The target was RNA pyrophosphohydrolase from Pseudomonas putida.

Target sequence: MIDPDGFRPNVGIILTNDAGQVLWARRINQDAWQFPQGGINPDETPEDALYRELNEEVGLERDDVEILACTRGWLRYRLPQRLVRTHSQPLCIGQKQKWFLLRLVSNEQRVRMDLTGKPEFDGWRWVSYWYPLGQVVTFKREVYRRALKELAPRLLTRD

Starting binder sequence: NEIEEFLRRFFLVLREYFDMFFDAMKRVDDDDTERARRILRRFLRMLSDAIRQFEEEFRRLFR

The predicted pose of the binder on its target:
Amino acid sequence: MIDPDGFRPNVGIILTNDAGQVLWARRINQDAWQFPQGGINPDETPEDALYRELNEEVGLERDDVEILACTRGWLRYRLPQRLVRTHSQPLCIGQKQKWFLLRLVSNEQRVRMDLTGKPEFDGWRWVSYWYPLGQVVTFKREVYRRALKELAPRLLTRD
Amino acid sequence: NEIEEFLRRFFLVLREYFDMFFDAMKRVDDDDTERARRILRRFLRMLSDAIRQFEEEFRRLFR
């Protein structure tokens, strides 16, 4: 469901372990890494979409994670022009995202990216919290910076 | 070149860690020493992990 300004609603997933590292995933058949993310369906809340995407892309269930925080507003990025499908109606020019900081409470061997018939990712690893900012594709970098910055206090100041 | 790009990414990440730490310390009362110590310990652990990760990347890229 694309909004009147041309942005598709989406959730992003920052899954942490007890060391404060984050799950970083490699797109299938590409040397391109990102946080898991996915669209919000019309009948879903952002949290509904979070759990659905968590299961579809990372193979985890609700009981495998604890939500530590969510960004308060929408963080927007525009697609580069080469990725905009100009003949689609309604026109999608970018995405608007809510980001969730999760703590993995189950064994990391439960992470599975091969459970669907159309997997998004073919590998993953733990990386330091800010490492993704230097690696992510340029057009997502500012959204990553804002999400990581807003969510960071929950990792450092939590009791 | 490749070394400059690596260092640019490294310093970008380091800047964010230091900003994160100082932002967190702004919220700590001057007399809450236990909380300040906890935040510093977590920061040092996270920073140490980040440096180790970049060192590993350096060896992979420039071996």

All structures and binding effects here were computed, not measured, and may be mistaken.

The first design, I39Q and F54Y in the binder's second helix, left predicted binding as it was. Position 39 only grazed the target's L156 and T157 with either side chain, and tyrosine lay against the target's Y131 as phenylalanine had, its hydroxyl adding no hydrogen bond. The starting binder remained the parent.

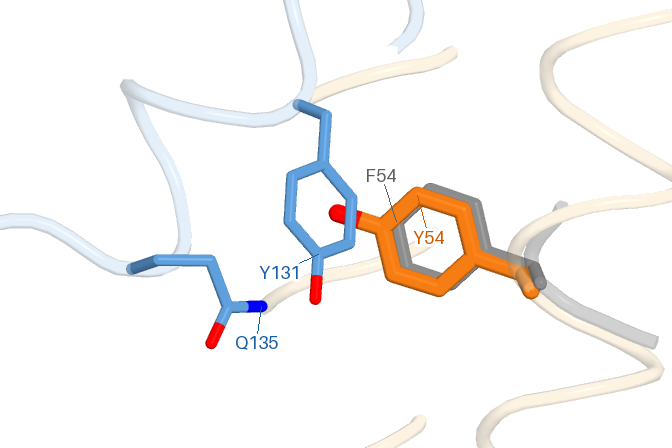
F54Y near the target's Y131 and Q135, with the old side chain gray, the new one orange and target residues blue. Each close-up shows one of several predicted models, with close polar atoms joined by dashes; the text goes by what most predictions agree on, which may be fewer bonds.

The A50T and Q53N changes, also in the second helix, boosted predicted affinity. Alanine had only brushed the target's S128, whereas threonine hydrogen-bonded to it. The shorter N53 kept glutamine's hydrogen bonds to the S128 side chain and backbone, and its contacts with the target's V127 and Y131. On the binder's first helix, R9 gained a hydrogen bond to the target's G134 backbone, V13 reached Y131 and E16 paired with K149, although the second helix's M46 left Y129. The added hydroxyl plausibly helped seat the binder, but neither change was tested alone. This design became the parent.

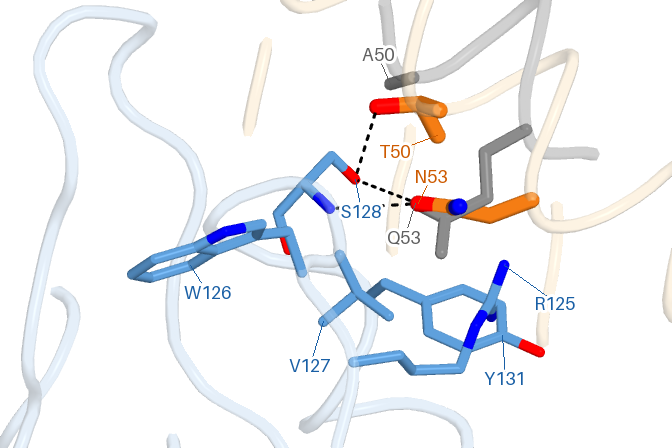
Q53N and A50T beside the target's R125, W126, V127, S128 and Y131.

For R27S, in the first helix, the model returned unaltered binding. Arginine had made no lasting contact and serine just skimmed the target's T157, suggesting a peripheral position. The parent was kept.

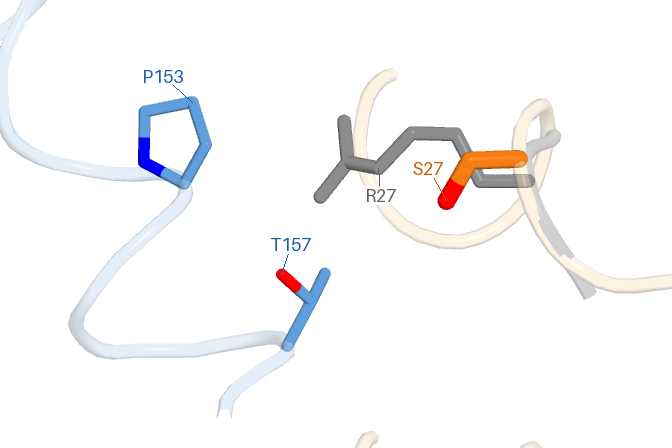
R27S with the target's P153 and T157.

With R60H in place, the binder appeared to match the parent in predicted binding. Histidine, shorter and mostly uncharged, gave up arginine's salt bridge to the target's D31. That pairing, near the end of the second helix, seemed dispensable, and the change was not kept.

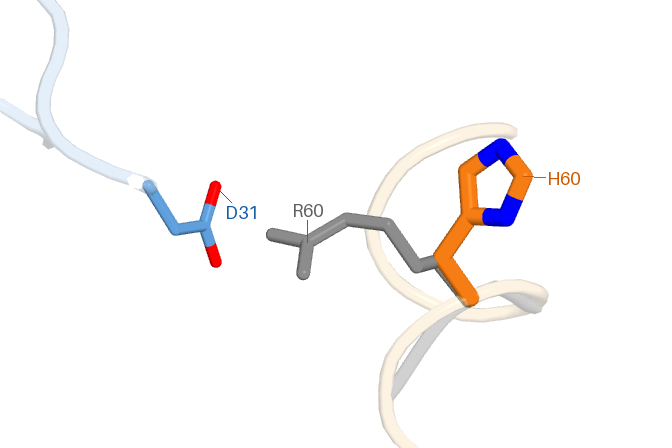
R60H and the target's D31.

With V13I, the binder was predicted to grip the target less well. In the first helix, valine had rested against the target's W130 and Y131. Isoleucine kept W130 but traded Y131 for L133, and the binder's R9 lost its hydrogen bond to the target's G134 backbone. One extra methyl group may have been enough to shift the helix out of a close fit. Valine stayed.

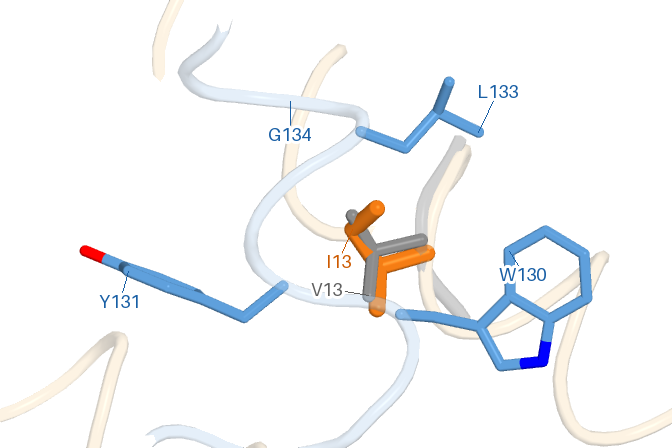
V13I among the target's W130, Y131, L133 and G134.

E16I, one turn along the same helix, weakened modelled binding. Glutamate had lain along the target's W130 and L133 while forming a salt bridge with K149, but isoleucine touched only W130. The binder's L12, V13 and M20 also lost contact with the target's L133, Y131 and Y129, respectively, so the branched side chain may have disturbed the surrounding packing. The change was dropped.

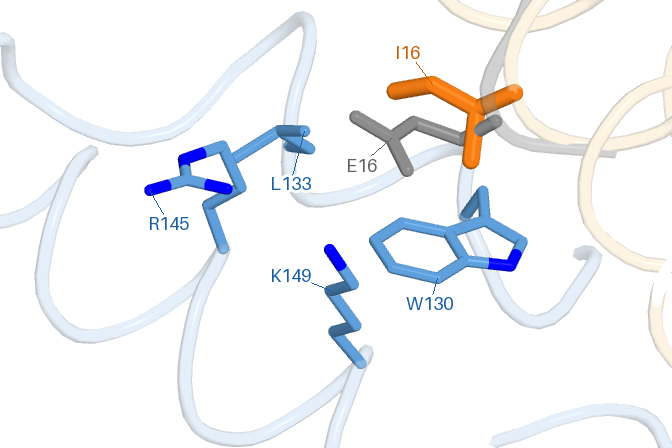
E16I with the target's W130, L133, R145 and K149.

The N53E change spared predicted affinity. Like asparagine, glutamate hydrogen-bonded to the side chain and backbone of the target's S128 and lay against V127 and Y131. The site apparently accepted extra length and a negative charge without rewarding them, so N53 was retained.

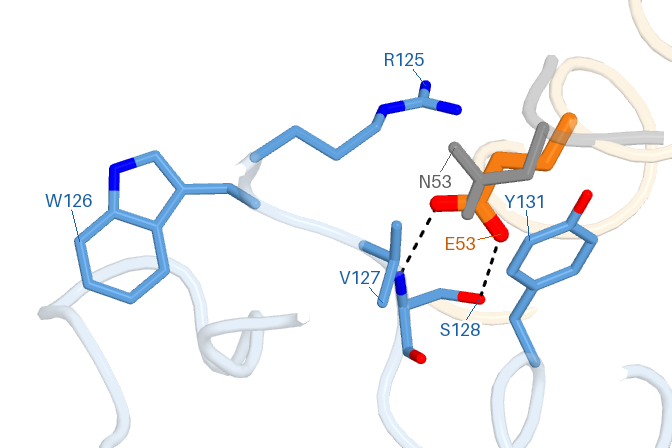
N53E beside the target's R125, W126, V127, S128 and Y131.

Computed binding for R9K, in the first helix, was about the same as the parent's. Lysine still rested on the target's G134 but lacked arginine's hydrogen bond to its backbone. Losing that bond was therefore unlikely to explain the V13I result by itself. The parent stood.

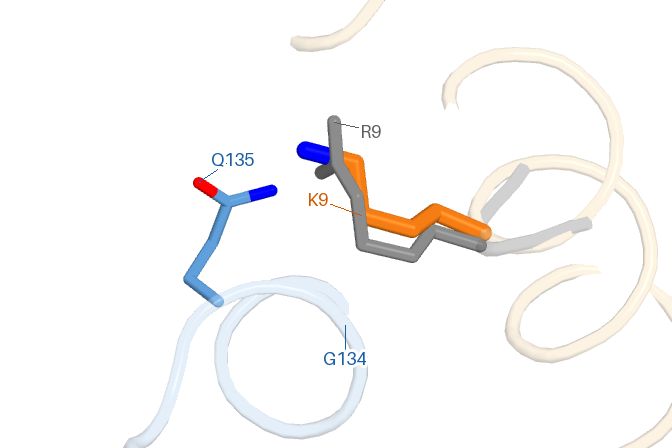
R9K near the target's G134 and Q135.

With R38K in the second helix, the binder was expected to perform on a par with the parent. Lysine preserved the charge but not the salt bridge to the target's terminal D159, a probably exposed pairing of little value. Elsewhere, the target's K149 switched partners from the binder's E16 to its D23. The change was not carried forward.

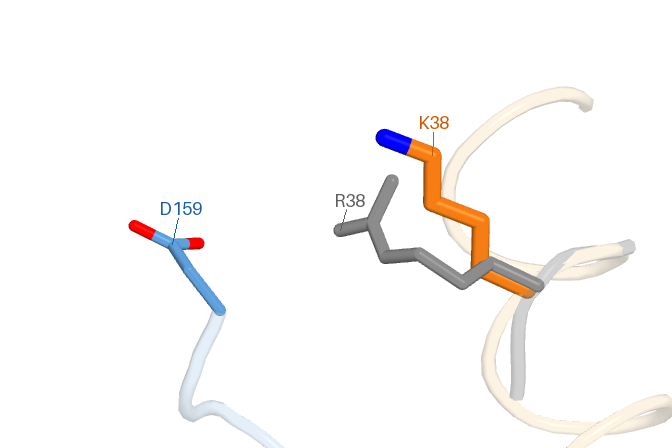
R38K and the target's D159.

With E57M, also in the second helix, the modelled grip on the target was much the same. Glutamate had hydrogen-bonded to the target's Y131 and Q135, while methionine simply leaned on Q135. Such surface bonds compete with water, which may be why their loss went unpunished. E57 stayed.

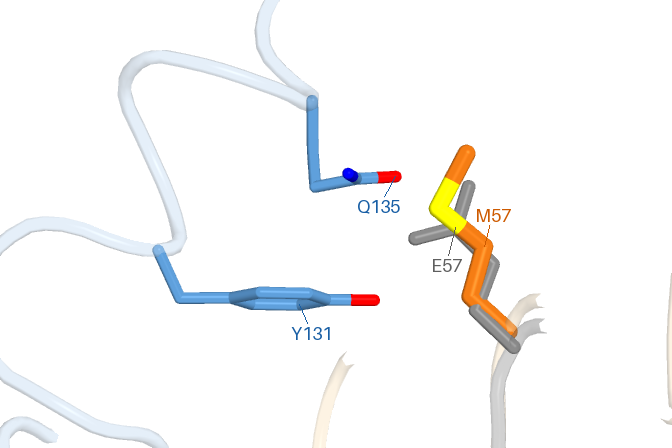
E57M with the target's Y131 and Q135.

Y17W and N53L, one in each binder helix, together left predicted binding level. Tyrosine had hydrogen-bonded to the target's S128 and to the backbone of Y129 and W130; tryptophan covered the same residues without those bonds. Leucine likewise kept contact with the target's V127, S128 and Y131 but lost asparagine's hydrogen bonds. Nonpolar contact may have compensated, or the two changes may have offset each other. Neither was kept.

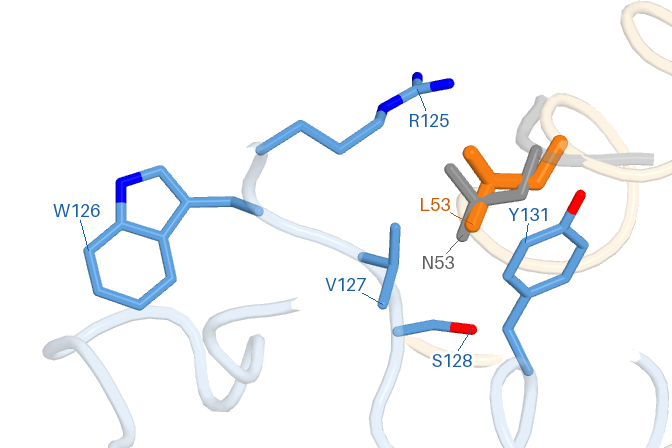
N53L beside the target's R125, W126, V127, S128 and Y131.

The V13L and R45M changes severely compromised predicted affinity. Leucine, like isoleucine, touched the target's W130 and L133 instead of W130 and Y131, and the binder's R9 and L12 came away from the target's G134 and L133. In the second helix, R45 had only grazed the target's A19, and methionine made no lasting contact. The resemblance to V13I pointed to crowding at position 13, though a contribution from R45M could not be excluded. Both were discarded.

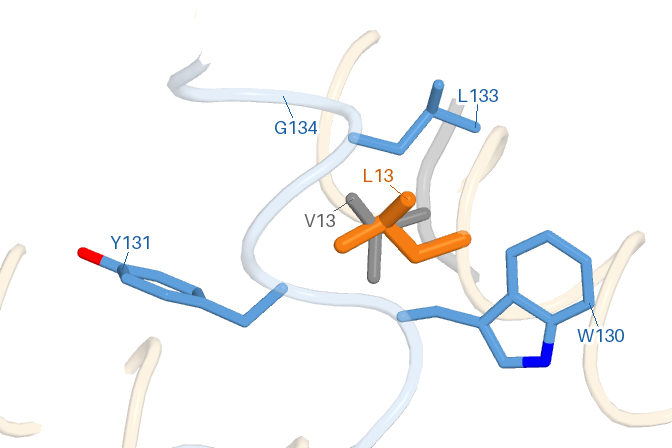
V13L among the target's W130, Y131, L133 and G134.

For E16A, the model showed essentially unchanged binding. Alanine touched only the target's W130, giving up L133 and the K149 salt bridge just as isoleucine had. This time, however, the binder's L12, V13 and M20 held their contacts. The earlier E16I penalty thus seemed to come from isoleucine's shape rather than from the missing charge. The parent was retained.

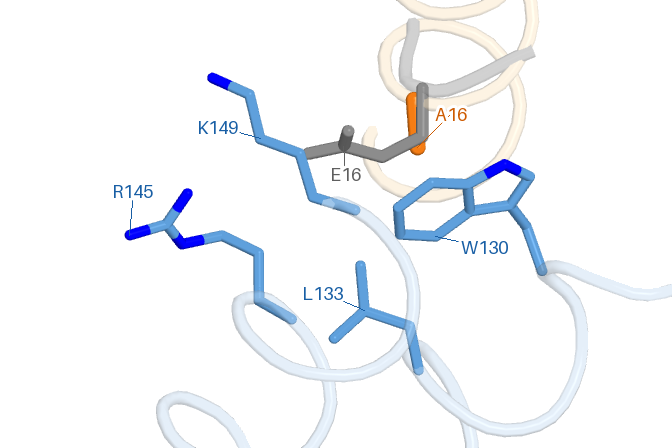
E16A with the target's W130, L133, R145 and K149.

With V13R and E16S in place, the binder was predicted to underperform the parent. Each new side chain touched only the target's W130, so Y131 was lost at position 13, and L133 and K149 at position 16. The binder's R9 and L12 again left the target's G134 and L133, while farther along the helix D23 gained K149 and both D23 and A24 met P153, as if the helix had tilted. Since a small residue had been tolerated at 16, the long, charged arginine was the likelier cause. The pair was dropped.

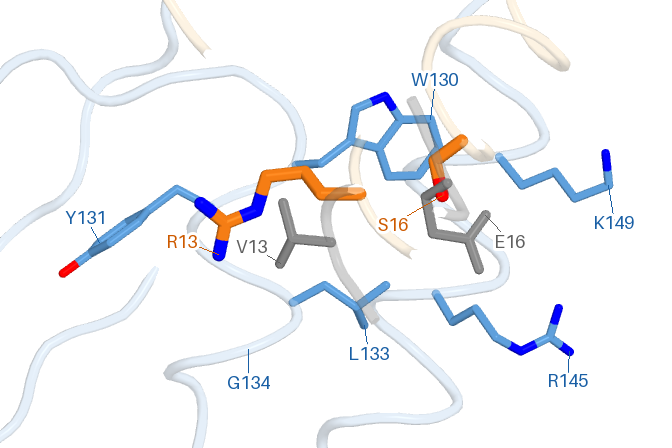
V13R and E16S with the target's W130, Y131, L133, G134, R145 and K149.

With R35E and R60M, at opposite ends of the second helix, the binder's computed hold on the target was about the same. Glutamate lost arginine's faint contact with the target's T157, and methionine lost the salt bridge to the target's D31. As with R60H, charge at the rim seemed to matter little, and the parent stood.

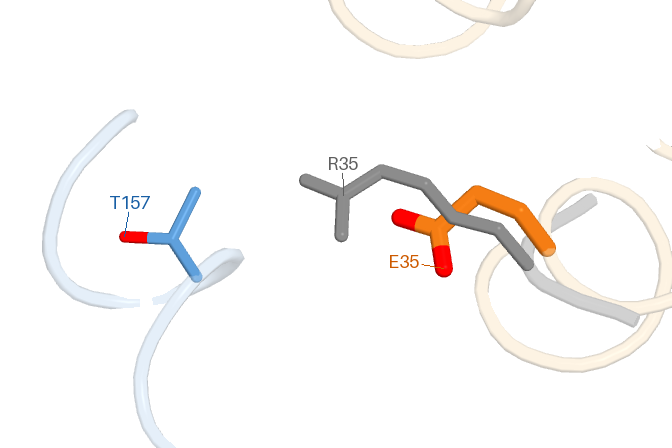
R35E near the target's T157.

Y17A, in the first helix, strengthened predicted binding. Tyrosine's hydrogen bonds and packing across the target's S128, Y129 and W130 gave way to a light touch on W130. On the binder's second helix, M46 exchanged the target's L155 for Y129, and D49 settled against S128. Removing the ring may have let that helix sit closer, which would also fit the lack of gain with bulky tryptophan. This design became the parent.

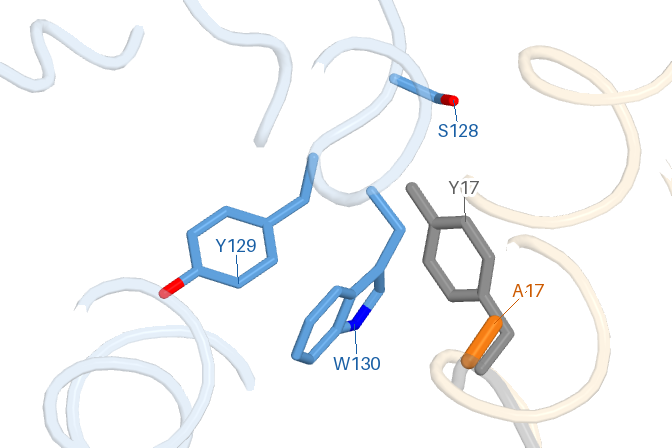
Y17A beside the target's S128, Y129 and W130.

The best design overall carried A50T, Q53N and Y17A. It was predicted to bind far better than the starting binder, with a confidently modelled interface.

Final binder sequence: NEIEEFLRRFFLVLREAFDMFFDAMKRVDDDDTERARRILRRFLRMLSDTIRNFEEEFRRLFR

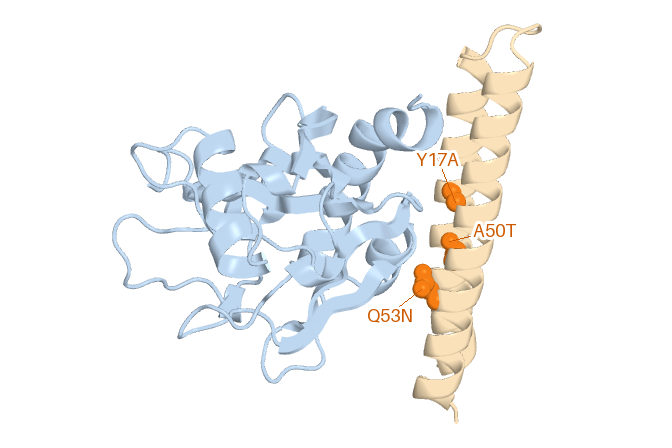
The final complex, with the target pale blue, the binder pale orange and side chains that differ from the start as orange spheres.

The predictions favored a binder fitted closely around the target's stretch from V127 to G134. On the first helix they favored a compact valine at 13, against the target's W130 and Y131, and a small alanine at 17 in place of an aromatic ring. Binder position 16 accepted glutamate or alanine. On the second helix they favored T50 with N53, both hydrogen-bonding to the target's S128, although 53 also accepted glutamate.

The rest of the modelled core was largely nonpolar, with the binder's L12 on the target's L133, M20 among Y129, W130, A152, L155 and L156, M46 on Y129 and F54 on Y131. The binder's R42 also hydrogen-bonded to the backbone of the target's L156 and R158. Of these binder positions only 54 was varied, so their importance was inferred from the structure.

Outlying salt bridges and hydrogen bonds from binder positions 9, 38, 57 and 60 could be given up at little predicted cost. What the predictions argued against was a side chain larger than valine at 13 or a branched isoleucine at 16, where extra hydrophobic bulk appeared to spoil the fit beside the target's W130.